The target is a DUF2935 domain-containing protein from Bacillales.

Target sequence: MLFAYGPYQDLRTLDEMRFWKQQEEEHIDVIKELVKDLEPQFVEALDAWKESFTLVLNRITRDIETYIRMNGKSTPAMHQHVMEMARFSLEQSERFLQFLHQMRTTSKAIKGKPTLLTVIDHIARESEYFIGVLQVLKQ

Starting minibinder: RDIARRAFQLIVFLMETVPDSDDFEEVLLSLASRFFGISSEEFRELYETGSKDEILEFFRERYEELQ

Co-folded model of the target and the binder:
């Protein structure tokens, strides 16, 4: 049996990306609200991350609307586009994880604060879960 | 609304798995005030007098009100 979900697999992939990118975007606000006196370079980076997640979310939303308008029927061109979006989204989350690791290990505002470190690690683990899910769907 | 769910799930996580540490109360206060509109006075009274279950139930009720 072919383990493809037929014409609905691309919608499933888009829906997963939307769900997780929304969470990653919201995690930016969590970090900014919880970490007092966070260094300006990290605040600026978090603002850029939020903007990047928002742009991806907007594109995913438009793609879902298109897919629905096509009655869930994916074309080869749409499928290729969804896979390119998935590749970008996965690479974006991987870079976000690298940023979180760099921030948690170098920020004086976070250093020595066990609960804040735990929050950052929890956020990173959720992005790791998304990466794993997307890698399976992308294949 | 989705942000309140993230904050509530984080509160549950922190209350269940994180040892009480020097910054624990301040992180919970920040979550309470920033995402649930709970005043510092209201939170500190809850934190000082409430059991773990009572604190979690209070946050759950406030989360449900925001839905």
């Amino acid at each position: 049996m072919l383990f493809a979900y037929g014409p609905y697999q691309d919608l499933r992939t888009l829906d997963e990306m939307r769900f997780w990118k929304q969470q990653e975007e919201e995690h930016i606000d969590v970090i900014k609200e919880l970490v007092k006196d966070l260094e300006p370079q990290f605040v600026e980076a978090l603002d850029a991350w939020k903007e990047s997640f928002t742009l991806v979310l907007n594109r995913i939303t438009r793609d879902i609307e298109t897919y629905i308008r096509m009655n869930g029927k994916s074309t080869p061109a749409m499928h290729q586009h969804v896979m390119e979006m998935a590749r970008f989204s996965l690479e974006q989350s991987e870079r976000f994880l690298q940023f979180l690791h760099q921030m948690r290990t170098t920020s004086k505002a976070i250093k020595g604060k066990p609960t804040l470190l735990t929050v950052i690690d929890h956020i990173a683990r959720e992005s790791e879960y998304f990466i794993g899910v997307l890698q399976v769907l992308k294949q | 609304r989705d942000i309140a769910r993230r904050a509530f799930q984080l509160i549950v996580f922190l209350m269940e798995t994180v040892p009480d540490s020097d910054d624990f109360e301040e992180v919970l206060l920040s979550l309470a005030s920033r995402f649930f509109g709970i005043s510092s006075e209201e939170f500190r009274e809850l934190y000082e007098t409430g059991s773990k279950d009572e604190i979690l139930e209070f946050f759950r009720e406030r989360y449900e009100e925001l839905q």

All structures and binding changes here come from computational prediction of each variant's interface, not from measurement.

F24→W/F35→V is predicted to be detrimental to binding, relative to the starting design, which serves as the first reference. Both mutations lie in the binder's second helix. Position 24 only grazes target T115 with either ring. F35 rests against target V30 and E33, whereas the smaller valine keeps only E33. Lost nonpolar coverage may explain the decline, although contacts along the binder's first helix also shift.

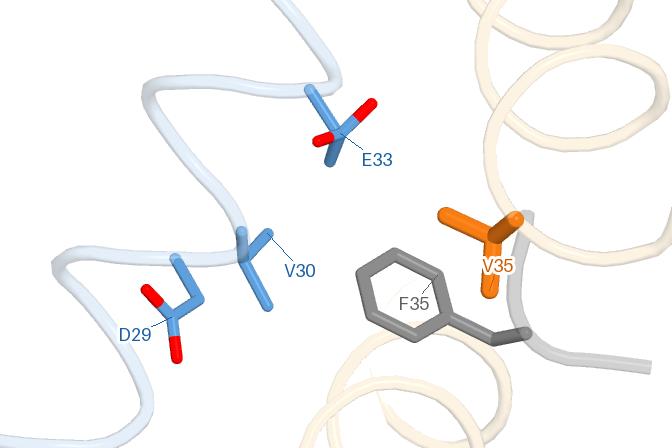
F35→V near target D29, V30 and E33, with the old side chain in gray, the new one in orange and target residues in blue. In every panel, a dashed line is a polar contact in that particular model; the text goes by what most predictions agree on, which may be fewer bonds.

The F13→W/F24→L mutant's engagement with the target is expected to weaken. In the first helix, W13 lies against target T118 and H122 just as F13 does, so its extra bulk finds no new partner. L24 forms a backbone hydrogen bond to target T115, but binder L14 and V18 lose contact with target T115 and T118, respectively. The larger ring may be displacing its neighbors.

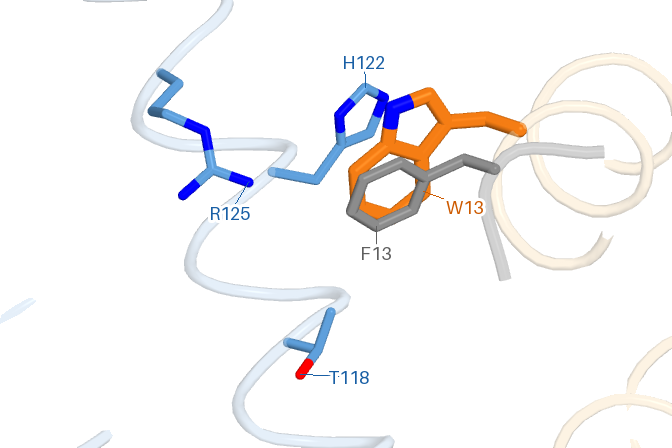
F13→W beside target T118, H122 and R125.

Predicted binding after I3→M/F24→L is on par with that of the reference, which stays in place. Methionine, early in the first helix, leans on target E26 as isoleucine does. L24 again makes its backbone hydrogen bond, while binder S21 and D23 lose some packing around target K113 to T115. Since F24→L is tolerated here, W13 is the likelier cause of the previous decline.

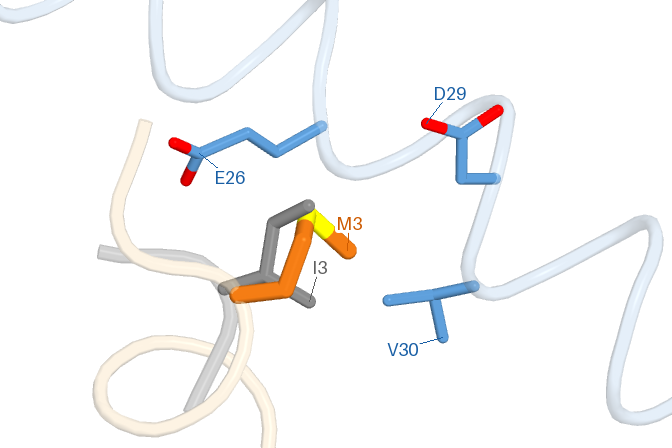
I3→M with target E26, D29 and V30.

Applied to this binder, F13→D/F35→Y is predicted to be beneficial, and the mutant becomes the reference. Where phenylalanine offers only packing, D13 hydrogen-bonds to target H122 and forms a salt bridge with target R125. Binder L10 also gains target H122, and binder L14 and T17 reach target T118. Y35 merely brushes target D29, V30 and E33. A carboxylate suited to a polar, basic patch is the more plausible source of the gain, though neither mutation is tested alone.

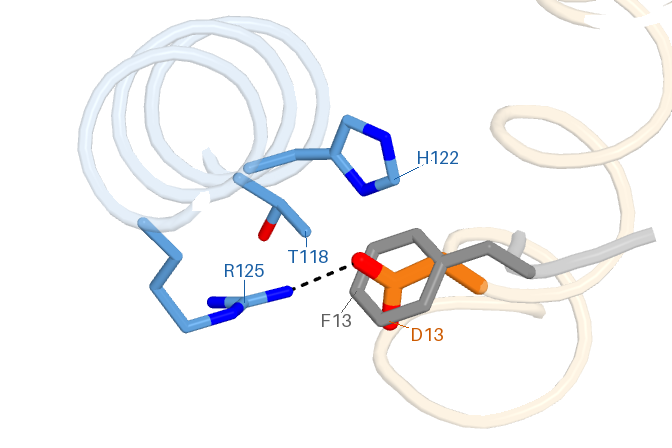
F13→D facing target T118, H122 and R125.

R6→L/L14→V is predicted to be beneficial for binding, relative to the reference, and both first-helix mutations are kept. R6 hydrogen-bonds to target Q23 and pairs with target E126. Leucine gives these up to sit against target H27 and V30, while binder R5 picks up a hydrogen bond to Q23. V14 retains target T115 and T118 but no longer reaches V119. Nonpolar packing at position 6 may be worth more than an exposed salt bridge.

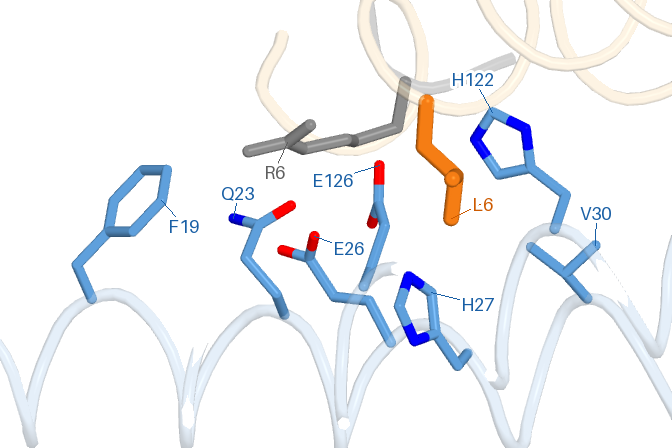
R6→L among target F19, Q23, E26, H27, V30, H122 and E126.

The L6→R/D23→E mutant's modelled engagement with the target falls sharply. The restored arginine leaves target H27 and V30 for W20 and E126. D23, at the start of the binder's second helix, hydrogen-bonds to target T115 and to the backbone of T115 and L116, an arrangement typical of an aspartate capping a helix end. The longer glutamate loses these bonds and pairs with target K113 instead. Two new salt bridges apparently cannot replace the close fit lost at these sites.

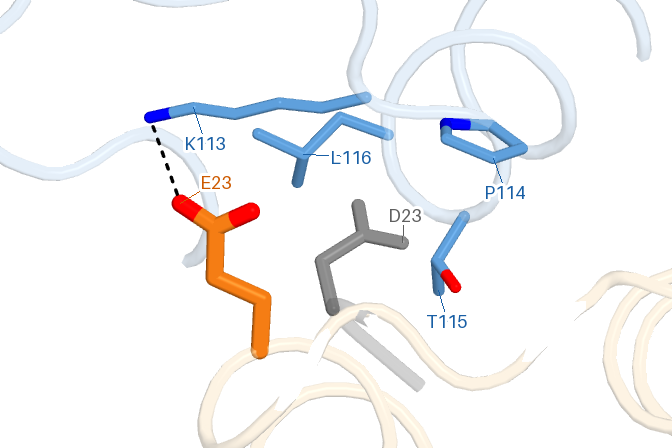
D23→E beside target K113, P114, T115 and L116.

Predicted binding after R1→S/V18→T is better than that of the reference, so this mutant takes its place. Binder position 1 has no lasting target contact with either residue. In the loop between the binder's helices, T18 keeps valine's contacts with target P114 and T115 and adds a hydrogen bond to T115. Binder T17 also regains target T118. Threonine supplies a hydroxyl in nearly the same shape as valine, which plausibly accounts for the gain.

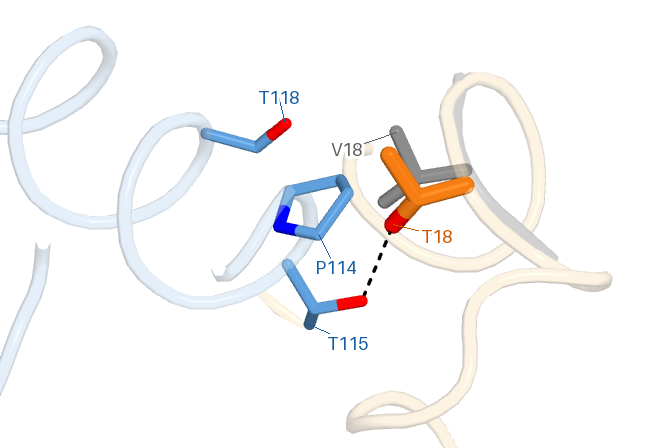
V18→T next to target P114, T115 and T118.

Applied to the new reference, L31→R/R34→K is predicted to be severely detrimental. In the reference's second helix, L31 meets target L34, and R34 both lies against target E33 and forms a salt bridge with it. The mutant cannot be placed reliably on the target, so its contacts are unknown. Lysine preserves the charge at 34, making the replacement of a leucine pair by a charged contact the stronger suspect.

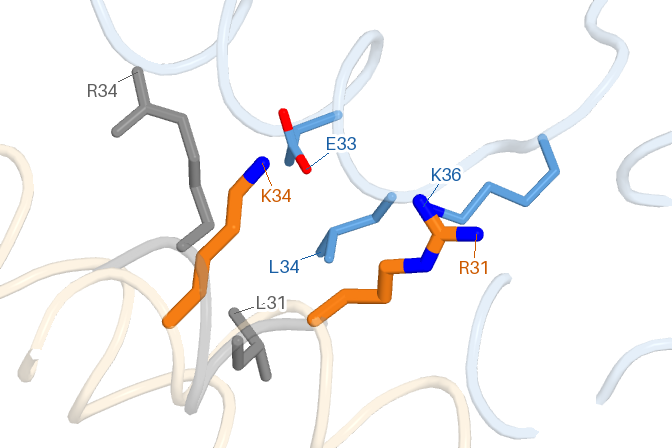
L31→R/R34→K laid onto the earlier design's pose, near target E33, L34 and K36.

L6→I/Y35→K is expected to weaken binding relative to the reference. Isoleucine keeps target H27 but trades V30 for Q23 and E26, and binder I3 loses V30 as well. K35 forms no persistent contact, although target E33, which the tyrosine touches, is acidic. Uncovering V30 and losing the ring could both contribute.

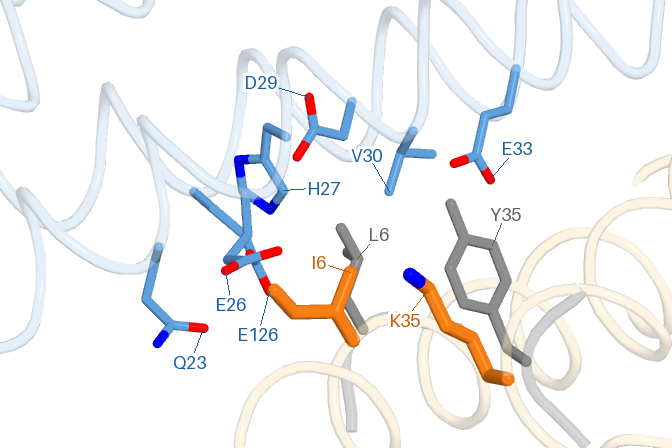
L6→I/Y35→K with target Q23, E26, H27, D29, V30, E33 and E126.

The T18→N/D23→I mutant's computed engagement with the target drops steeply. N18 loses the threonine's packing and hydrogen bond. I23 still touches target K113 and T115 and lies against L116, but its side chain cannot hydrogen-bond. Both positions thus give up their polar links to target T115, and a new bond from binder Q9 to target H122 does not appear to compensate.

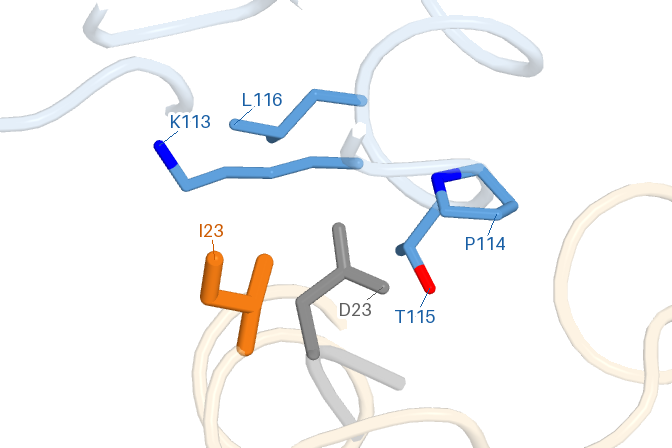
D23→I beside target K113, P114, T115 and L116.

Predicted binding after V27→W/L31→H is far worse than that of the reference. One turn apart on the second helix, V27 fits against target T115 and L116, and L31 against target L34. No dependable model of the mutant complex emerges. Tryptophan may be too large for the valine's space, and histidine too polar for the leucine's, but the two effects cannot be separated.

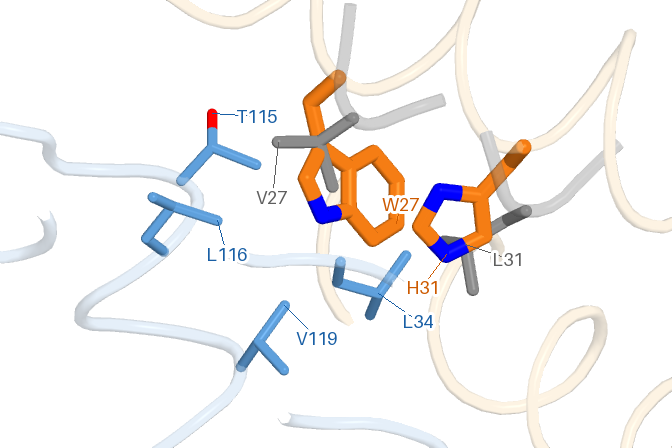
V27→W/L31→H near target L34, T115, L116 and V119.

Applied to the reference, D2→N/I3→L is predicted to be neutral and is not kept. D2, at the start of the first helix, hydrogen-bonds to target Q23 but sits near the like charge of target E26. Asparagine removes that repulsion and loses the bond, only skimming the surface. L3 keeps target E26 but loses isoleucine's backbone hydrogen bond to it and the contact with target V30. Either the changes offset each other or this end contributes little.

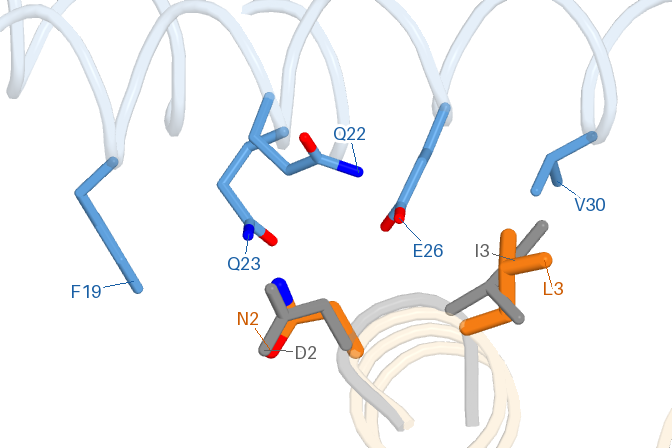
D2→N/I3→L with target F19, Q22, Q23, E26 and V30.

D2→E/D23→N is predicted to be detrimental to binding, relative to the reference. E2 lies against target F19 and Q23 without the aspartate's hydrogen bond. N23 touches only target K113, and the bonds to target T115 and L116 disappear. Because losing the bond at position 2 is tolerated in the previous mutant, position 23 is the likelier cause. Matching aspartate's size seems insufficient without its carboxylate.

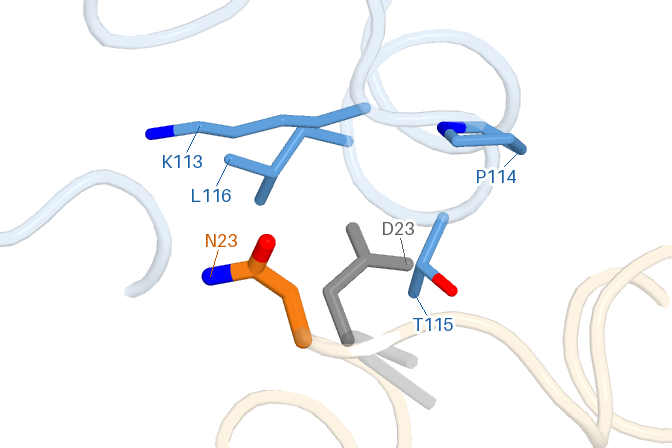
D23→N beside target K113, P114, T115 and L116.

The D2→N/E26→D mutant's engagement with the target is expected to hold steady, and the reference is unchanged. N2 again makes only glancing contact with target Q22, Q23 and E26. The binder's own E26, in the second helix, just reaches target K36, and the shorter aspartate has no consistent partner. Both positions appear peripheral.

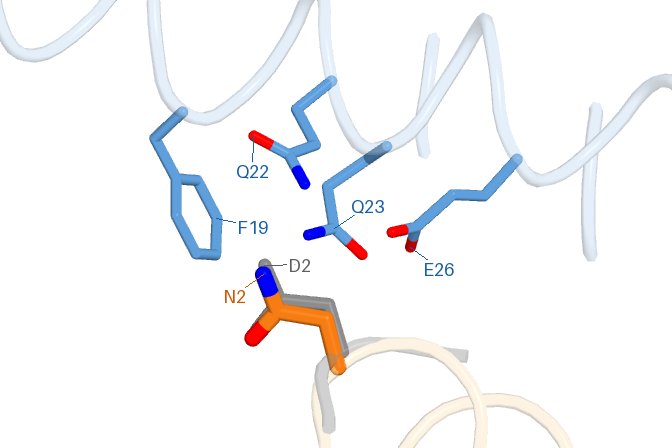
D2→N near target F19, Q22, Q23 and E26.

Predicted binding after L6→R/D23→E, now applied to the reference carrying S1 and T18, is again far worse. R6 abandons target H27 and V30 for F19, W20 and E126, and binder D2 loses target Q23. E23 keeps a hydrogen bond to the backbone of target T115, but loses those to its side chain and to the L116 backbone. Partial capping and an extra salt bridge, from binder R34 to target E26, do not seem to make up the loss.

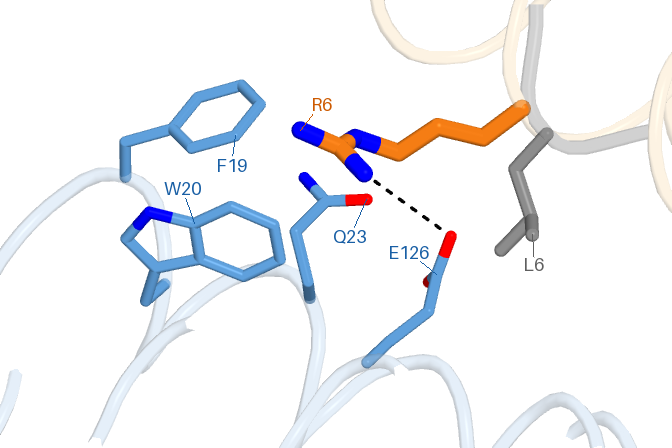
L6→R with target F19, W20, Q23 and E126, the old binder laid onto the new pose.

Applied to the reference, E26→D/L31→D is predicted to be strongly detrimental. The mutant has no trustworthy placement on the target. Since E26→D is tolerated alongside D2→N, the likely cause is D31, which puts a charge where leucine meets target L34. Arginine, histidine and aspartate at binder position 31 all accompany a loss of the predicted binding mode, consistent with a need for a nonpolar residue.

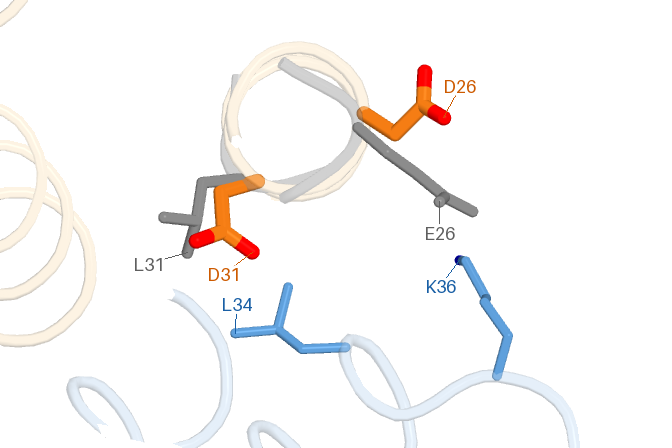
E26→D/L31→D laid onto the earlier design's pose, near target L34 and K36.

The best design overall carries R1→S/R6→L/F13→D/L14→V/V18→T/F35→Y. It is predicted to bind far better than the starting design, with a confidently modelled interface.

Final sequence: SDIARLAFQLIVDVMETTPDSDDFEEVLLSLASRYFGISSEEFRELYETGSKDEILEFFRERYEELQ

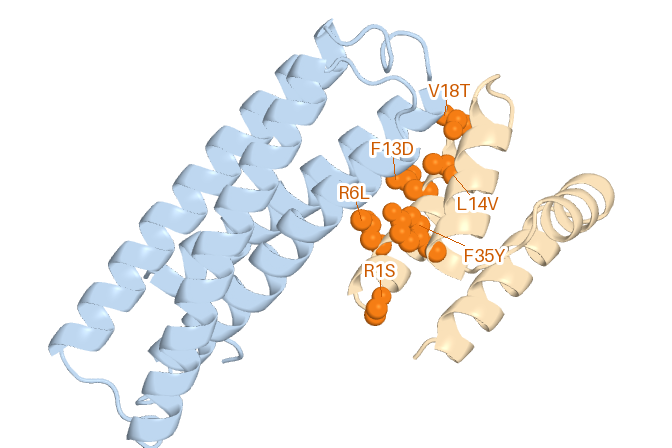
The final complex, with the target in pale blue, the binder in pale orange and side chains that differ from the start as orange spheres.

For this target, the predictions favor nonpolar packing flanked by short, well-placed polar side chains, although the paired mutations make each position's role an inference. On the binder's first helix, they favor leucine at 6 against target H27 and V30, with L10 covering target V119 and H122 and V14 covering target T115 and T118. Position 13 does best with aspartate facing target H122 and R125. Around target T115, the preferred binder residues are threonine at 18 and aspartate at 23, which also bonds to the backbone of target T115 and L116. On the second helix, the best design keeps compact V27 against target T115 and L116, L31 against target L34, and R34 and an aromatic residue at 35 beside target E33.

Binder positions 2, 3 and 26 appear to tolerate conservative changes. The predictions argue against polar or charged residues at 31, tryptophan at 13 or 27, valine or lysine at 35, and glutamate, asparagine or isoleucine at 23. They also disfavor gaining a salt bridge at the expense of the packing at 6 or the hydrogen bonds at 23.